Side-chain chemistry of a minibinder against a TetR/AcrR family regulator

The site on this Corynebacterium TetR/AcrR family transcriptional regulator posed a mixed chemical problem. Its largely helical surface set acidic and basic side chains among nonpolar ones, so a partner had to cover greasy patches while accommodating charges of both signs. All structures and binding effects described here were computed, and none was measured.

Target sequence: MNARELHREQTMTAIVEAAEELLRVGGPEALTAGAVAKQVGLARNSLYRYVDSMDDLRGRVVMRYLPGAVASIQGAVDKAASPDDALRAYIAENLQIAATENHACMMQLAEGVPGEASAQIAEVHQQLIDAIGRLLVPYQVSDPALAGELIQGVLVAGFGALERGRSLEAVTDYCVAAALGIVRA

Starting binder, 69 residues: MSIFYTFRLTKAEATKRYNNAKQAYLEEVAEINKEYGPDSPEAKKAKKEEKEDFKRMLAAILSALPEND

In silico complex, binder last:
Amino acid sequence: MNARELHREQTMTAIVEAAEELLRVGGPEALTAGAVAKQVGLARNSLYRYVDSMDDLRGRVVMRYLPGAVASIQGAVDKAASPDDALRAYIAENLQIAATENHACMMQLAEGVPGEASAQIAEVHQQLIDAIGRLLVPYQVSDPALAGELIQGVLVAGFGALERGRSLEAVTDYCVAAALGIVRA
Amino acid sequence: MSIFYTFRLTKAEATKRYNNAKQAYLEEVAEINKEYGPDSPEAKKAKKEEKEDFKRMLAAILSALPEND
Repeated sequence: MNARELHREQTMTAIVEAAEELLRVGGPEALTAGAVAKQVGLARNSLYRYVDSMDDLRGRVVMRYLPGAVASIQGAVDKAASPDDALRAYIAENLQIAATENHACMMQLAEGVPGEASAQIAEVHQQLIDAIGRLLVPYQVSDPALAGELIQGVLVAGFGALERGRSLEAVTDYCVAAALGIVRA
Repeated sequence: MSIFYTFRLTKAEATKRYNNAKQAYLEEVAEINKEYGPDSPEAKKAKKEEKEDFKRMLAAILSALPEND
């Protein structure tokens, strides 16, 4: 890698890091072209030499975030000593992440992201769907696709309950019990 | 659908986000005018880009309202 390529990569990293900081402090609305450029010491027009649009930048921020969230879930599952503990860890970690303000902010950005970044986000989603499938193998359920769909449905209901202000502990306990019931049917 | 959450806004939350987005847009226009002068070609181009970004942000807020889907 030559010096020009290294400088471009370092500048791109600084732009994405500035965007992350602006989002953390002021939410999605604080992420403006002018604010990012000011924080990294670029003229506003120079920003667009590095990103195609503010939507491109938002997508880059989401794609920098998502692998860490996925790794956190996979890490919790990998520490489990039994299939029941793995399923419990999967459910609990998903709900715990969903309860954070940072995650809600990132998911709002993801909803509006177009094109290629949307496809990359869908790939990350597929990784977690595949993880559900692996969690089901030890149970030898008669219809793994249906069981996985129902477990995902339990999680979605749990996310909604958290949004309505229900206790993380209570929602987790009910969702785990429901998921265990599905895999033992 | 998102792997973690399908994000939805209440009408009150959408109003708050709209007001915040509008304030950020107006502040950005003021900075553009200060930096380039309000009638310069640079200011006109930058303000057009900011208006289009604001419109996309508003569309995203509206799409997150459950009653209009």

The starting design, which had no reliable modelled pose, was the first baseline. Each candidate added several swaps to the baseline, the best design up to that point, so outcomes belonged to whole sets of swaps.

With M1H, I3F, T6A and E49F applied, predicted binding was greatly enhanced, and this candidate became the baseline. In the binder's N-terminal loop, F3 lay against target H125 and L128 and hydrogen-bonded to H125 through the backbone. In helix 2, F49 covered target Y48, S53 and M54. H1 found no steady partner and A6 only grazed target V156, so the new rings plausibly anchored the pose.

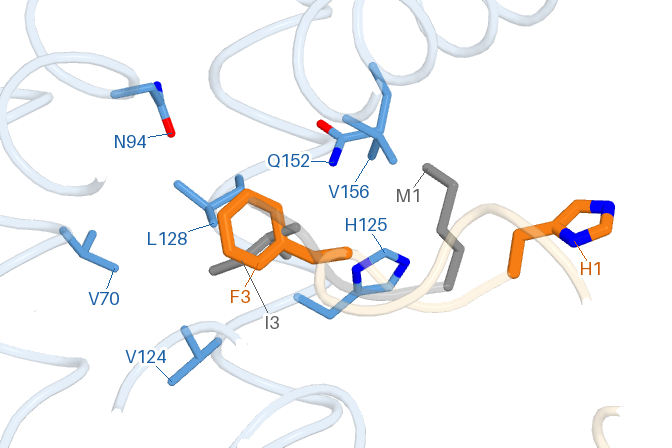
I3F and M1H near target H125 and L128, with old side chains gray, new ones orange and target residues blue. Throughout, dashed lines are the polar contacts of just the one model drawn; some don't hold up in repeat predictions, and the text doesn't count them.

Following A21L and A60M, the binder was predicted to bind more strongly, and both swaps were kept. Neither alanine had made steady contact. L21 in helix 1 now reached target E29, and M60 in helix 2 rested on target Q108 and L109, suggesting that longer side chains filled empty space. Binder R17 also gained a salt bridge to target E29.

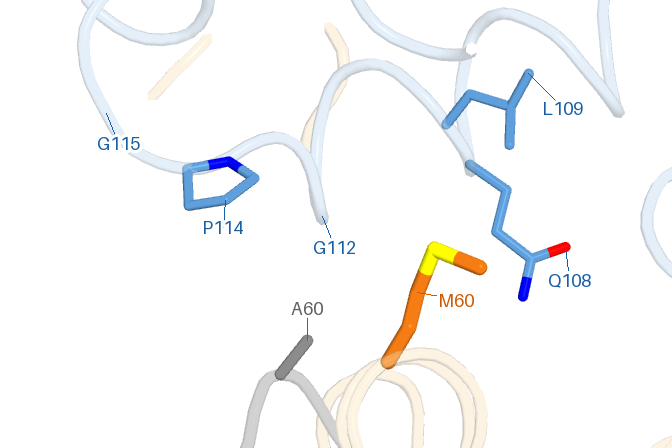
A60M beside target Q108 and L109.

After F4I and E42S, the modelled complex held about as well as before, and the baseline stood. Loop residue 4 kept target M107 while trading A110 for L128. In helix 2, S42 hydrogen-bonded to target N45, which the glutamate had only brushed, but binder Y36 came off target R44. Gains and losses may have cancelled.

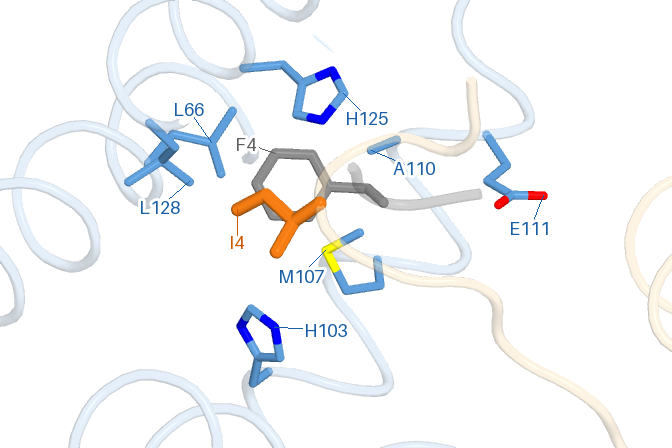
F4I among target M107, A110 and L128.

With S2D, F7D and E35Q applied, predicted binding was sharply reduced, and the candidate was dropped. Both new loop aspartates faced like charges, D2 near target E111 and D7 near target E163, and the old F7 packing on target A104 and F159 disappeared. In helix 1, neutral Q35 gave up the salt bridge to target R44. Repulsion and lost pairing probably both contributed.

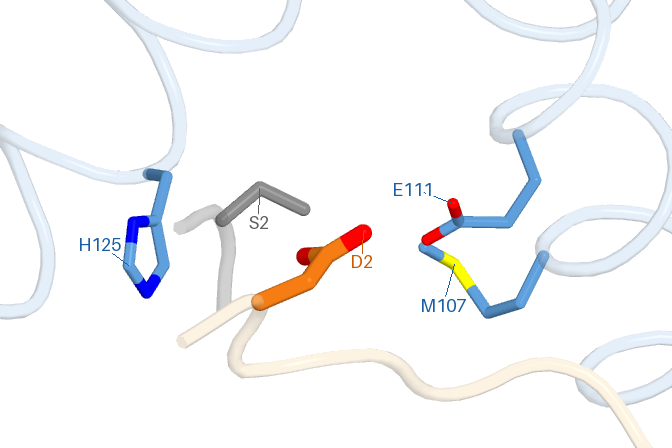
S2D near target E111, M107 and H125.

Following F3Y, E35Q, F49A and E50P, the binder was expected to bind much more weakly, and the swaps were discarded. The pose shifted, with Y3 hydrogen-bonding to target Y90 and N94. Binder positions 35 and 50 both lost salt bridges to target R44, and A49 scarcely reached the patch its ring had covered. Proline, lacking an amide hydrogen, may also have strained helix 2.

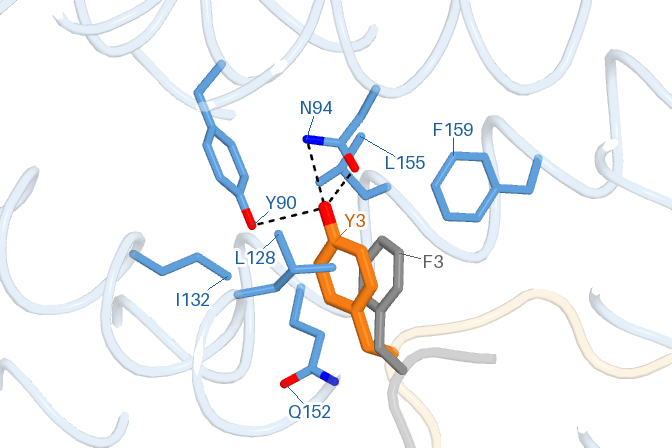
F3Y among target Y90, N94 and L128.

Owing to F7V, E35Y and Y36R together, the modelled complex weakened severely, and the baseline remained. No dependable pose emerged. The swaps removed the F7 ring, the acid paired with target R44, and a helix 1 tyrosine that had lain on target R44 and N45. An arginine there might have repelled R44.

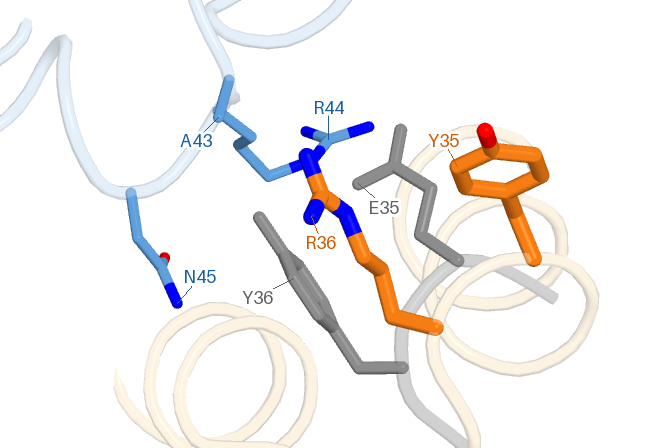
Y36R and E35Y laid onto the earlier pose, near target R44 and N45.

With E31R, Y36K, E42D and M57L applied, predicted binding fell steeply, the pose became uncertain, and nothing was kept. Binder E31 and Y36 had both been near target R44, so making them cationic plausibly created repulsion. E42 had made little contact, while M57 in helix 2 had packed against target P28 and R58.

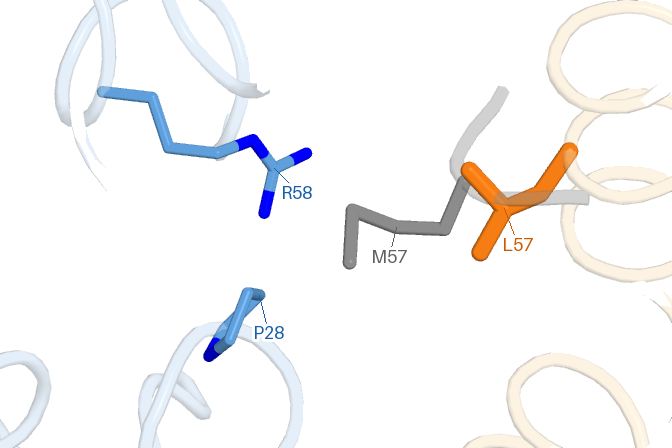
M57L laid onto the earlier pose, beside target P28 and R58.

Following K16A, N20K, D53N and M57V, the binder was predicted to bind more strongly, giving a new baseline. In helix 2, D53 had paired with target R58 but also sat near target D55. Neutral N53 hydrogen-bonded to R58 and the target L31 backbone, probably keeping a polar fit without the repulsion. K20 in helix 1 bonded to the target G26 backbone, and V57 packed on target P28 and E29. Position 16 stayed out of contact, and binder Y36 lost its partners.

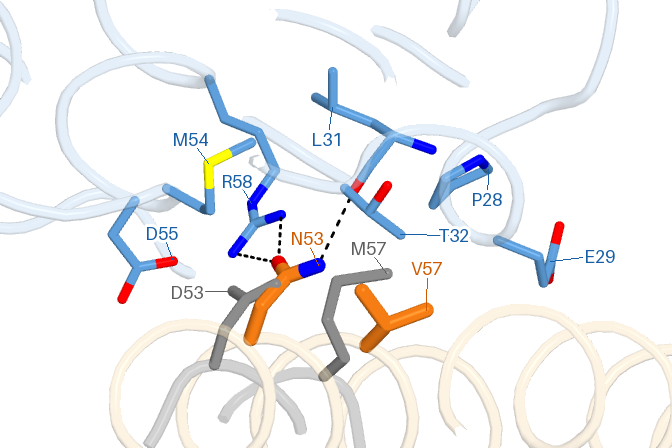
D53N and M57V near target P28, E29, L31, D55 and R58.

Owing to the combination of F7L, R17Q, K20Y and I61Q, the modelled complex weakened greatly and had no trustworthy pose, so the baseline stayed. The swaps removed both of the binder's positive charges beside target E29, a likely cost given the R17 salt bridge. F7 had rested on target A104 and Q108, whereas I61 had been peripheral.

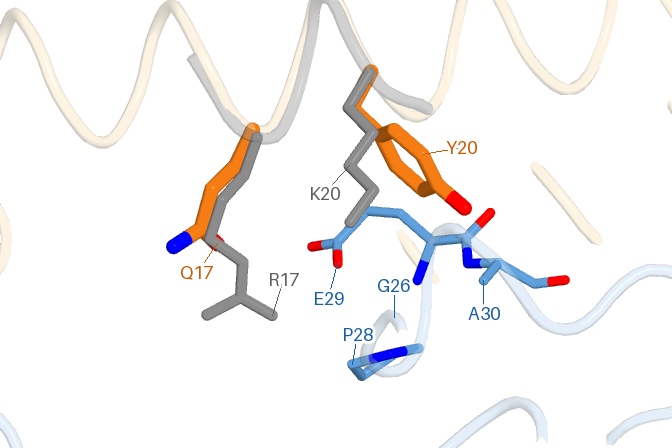
R17Q and K20Y laid onto the earlier pose, near target G26 and E29.

With I32L, E35R, F49E and V57I applied, predicted binding was much reduced, and the candidate was set aside. In helix 1, L32 loosened from target R44 and R35 lost it altogether. E49 formed its own salt bridge to R44 but kept only target Y48 from the broad patch under F49, apparently a poor exchange. I57 had the same partners as valine.

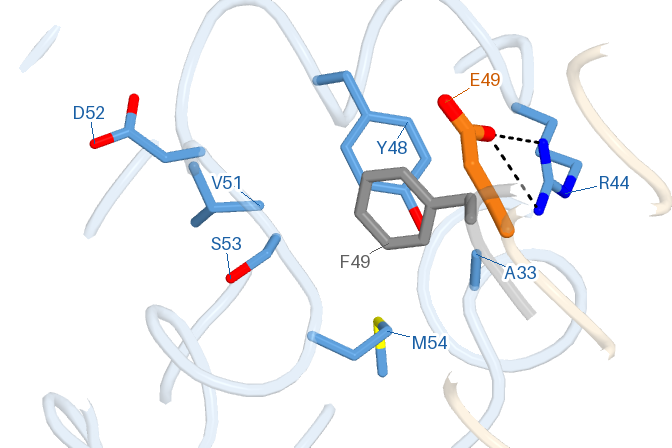
F49E among target R44, Y48, S53 and M54.

Following F7W, E28S, F49R and N53Q, the binder was expected to bind far more weakly, and none of them was retained. S28 in helix 1 lost the glutamate's hydrogen bond to target T32 and salt bridge to target R44, while R49 packed only against target Y48. These losses seemed likelier causes than Q53, which preserved the asparagine's contacts. W7 traded target A104 for E163.

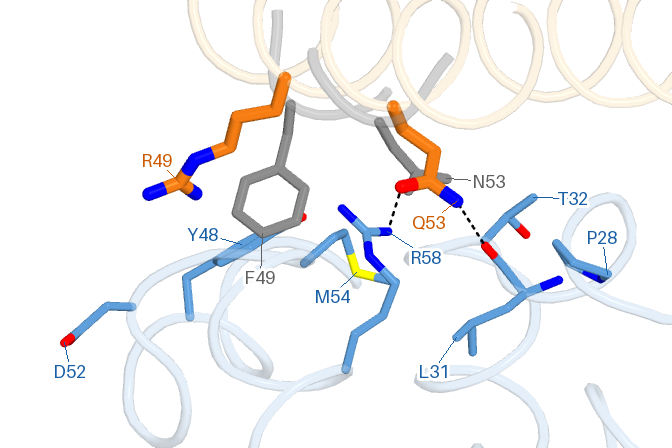
F49R and N53Q near target L31, Y48, M54 and R58.

After K45F, M60I and A64V, all in helix 2, the modelled complex was about as stable as before, leaving the baseline in place. F45 lay on target Y48 as the lysine had. I60 largely withdrew from target R58 and L109, and V64 had no steady partner, suggesting that this end of the helix tolerated looser packing.

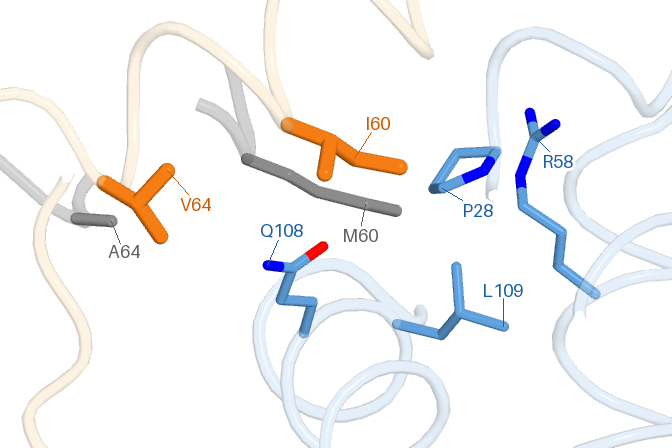
M60I and A64V near target R58, Q108 and L109.

With F3L, F7M and I32R applied, predicted binding dropped heavily, no credible pose remained, and the candidate was discarded. F3 had been seated among target L128, I129, I132 and Q152, which leucine may have filled less well. The F7 ring also went, and R32 put a positive charge where isoleucine had leaned on target R44.

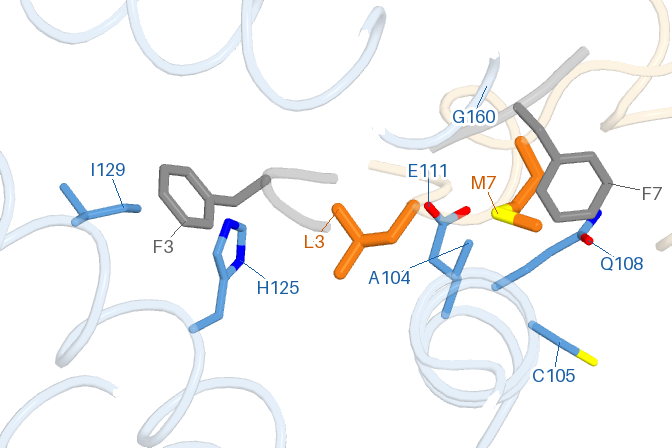
F3L and F7M laid onto the earlier pose, near target A104, Q108, H125 and I129.

Following F3Y and E31L, the binder was predicted to bind about as strongly as before, so the baseline was unchanged. Y3 kept target I132 and Q152 and exchanged L128 and I129 for H125. Residue 31 only skimmed target R44 in either form. Tyrosine thus appeared acceptable at position 3, suggesting that the other swaps drove the earlier loss involving F3Y.

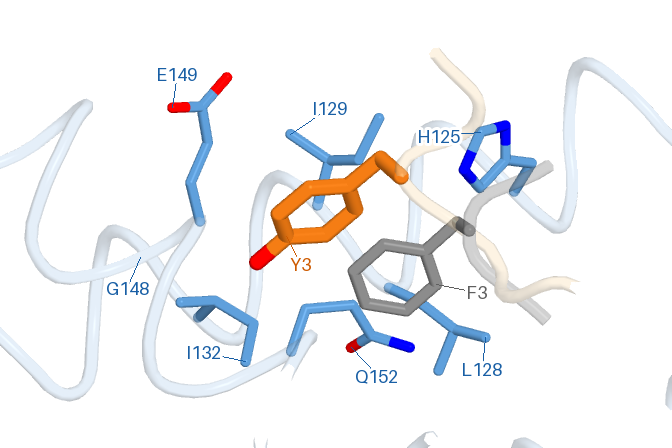
F3Y among target H125, I132 and Q152.

Owing to S2F, F7P and S63R together, the modelled complex strengthened, and the swaps were adopted. F2 gave up the serine's hydrogen bond to target E111 and settled on target F159. P7 packed against target A104 and E163, while binder Y5 gained a hydrogen bond to E163 and A6 met target M107. Proline may have helped shape the loop, which evidently did not require an aromatic ring at position 7. R63 in helix 2 made only glancing contact.

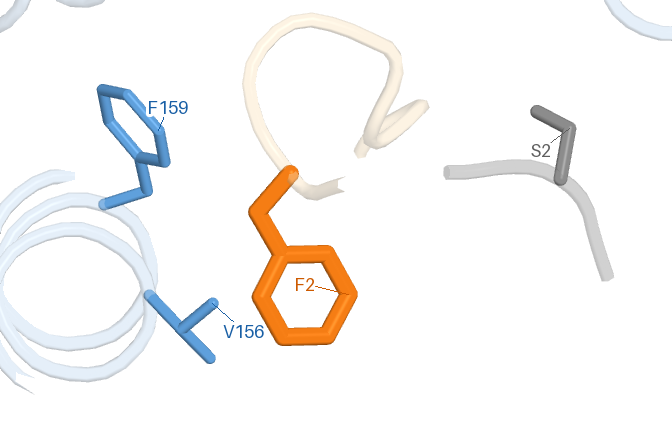
S2F near target V156 and F159, with the old binder laid onto the new pose.

This last candidate was the best overall, with a confidently modelled interface and far better predicted binding than the start.

Final binder: HFFFYAPRLTKAEATARYNKLKQAYLEEVAEINKEYGPDSPEAKKAKKFEKENFKRVLAMILRALPEND

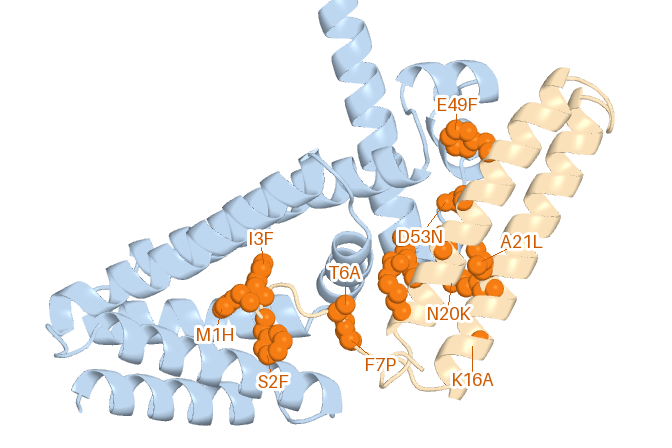
The whole final complex, with the target pale blue, the binder pale orange and side chains that differ from the start as orange spheres.

The predictions favored aromatic side chains at binder positions 2 and 3, against target F159 and the region around L128, with nonpolar packing from position 4 on target M107. Proline suited position 7 in the final loop, although every other replacement there came in a much poorer candidate. On the binder's helices, they favored F49 over target Y48 and M54, acids at 28, 35 and 50 around target R44, and R17 and K20 beside target E29. They also favored a neutral amide at 53 between target D55 and R58, and nonpolar residues at 21, 32, 57 and 60.

The changes to avoid, inferred from grouped swaps, were loop acids facing target E111 or E163, added positive charge or lost acids around target R44, removal of the basic pair beside target E29, and a small or charged residue in place of binder F49.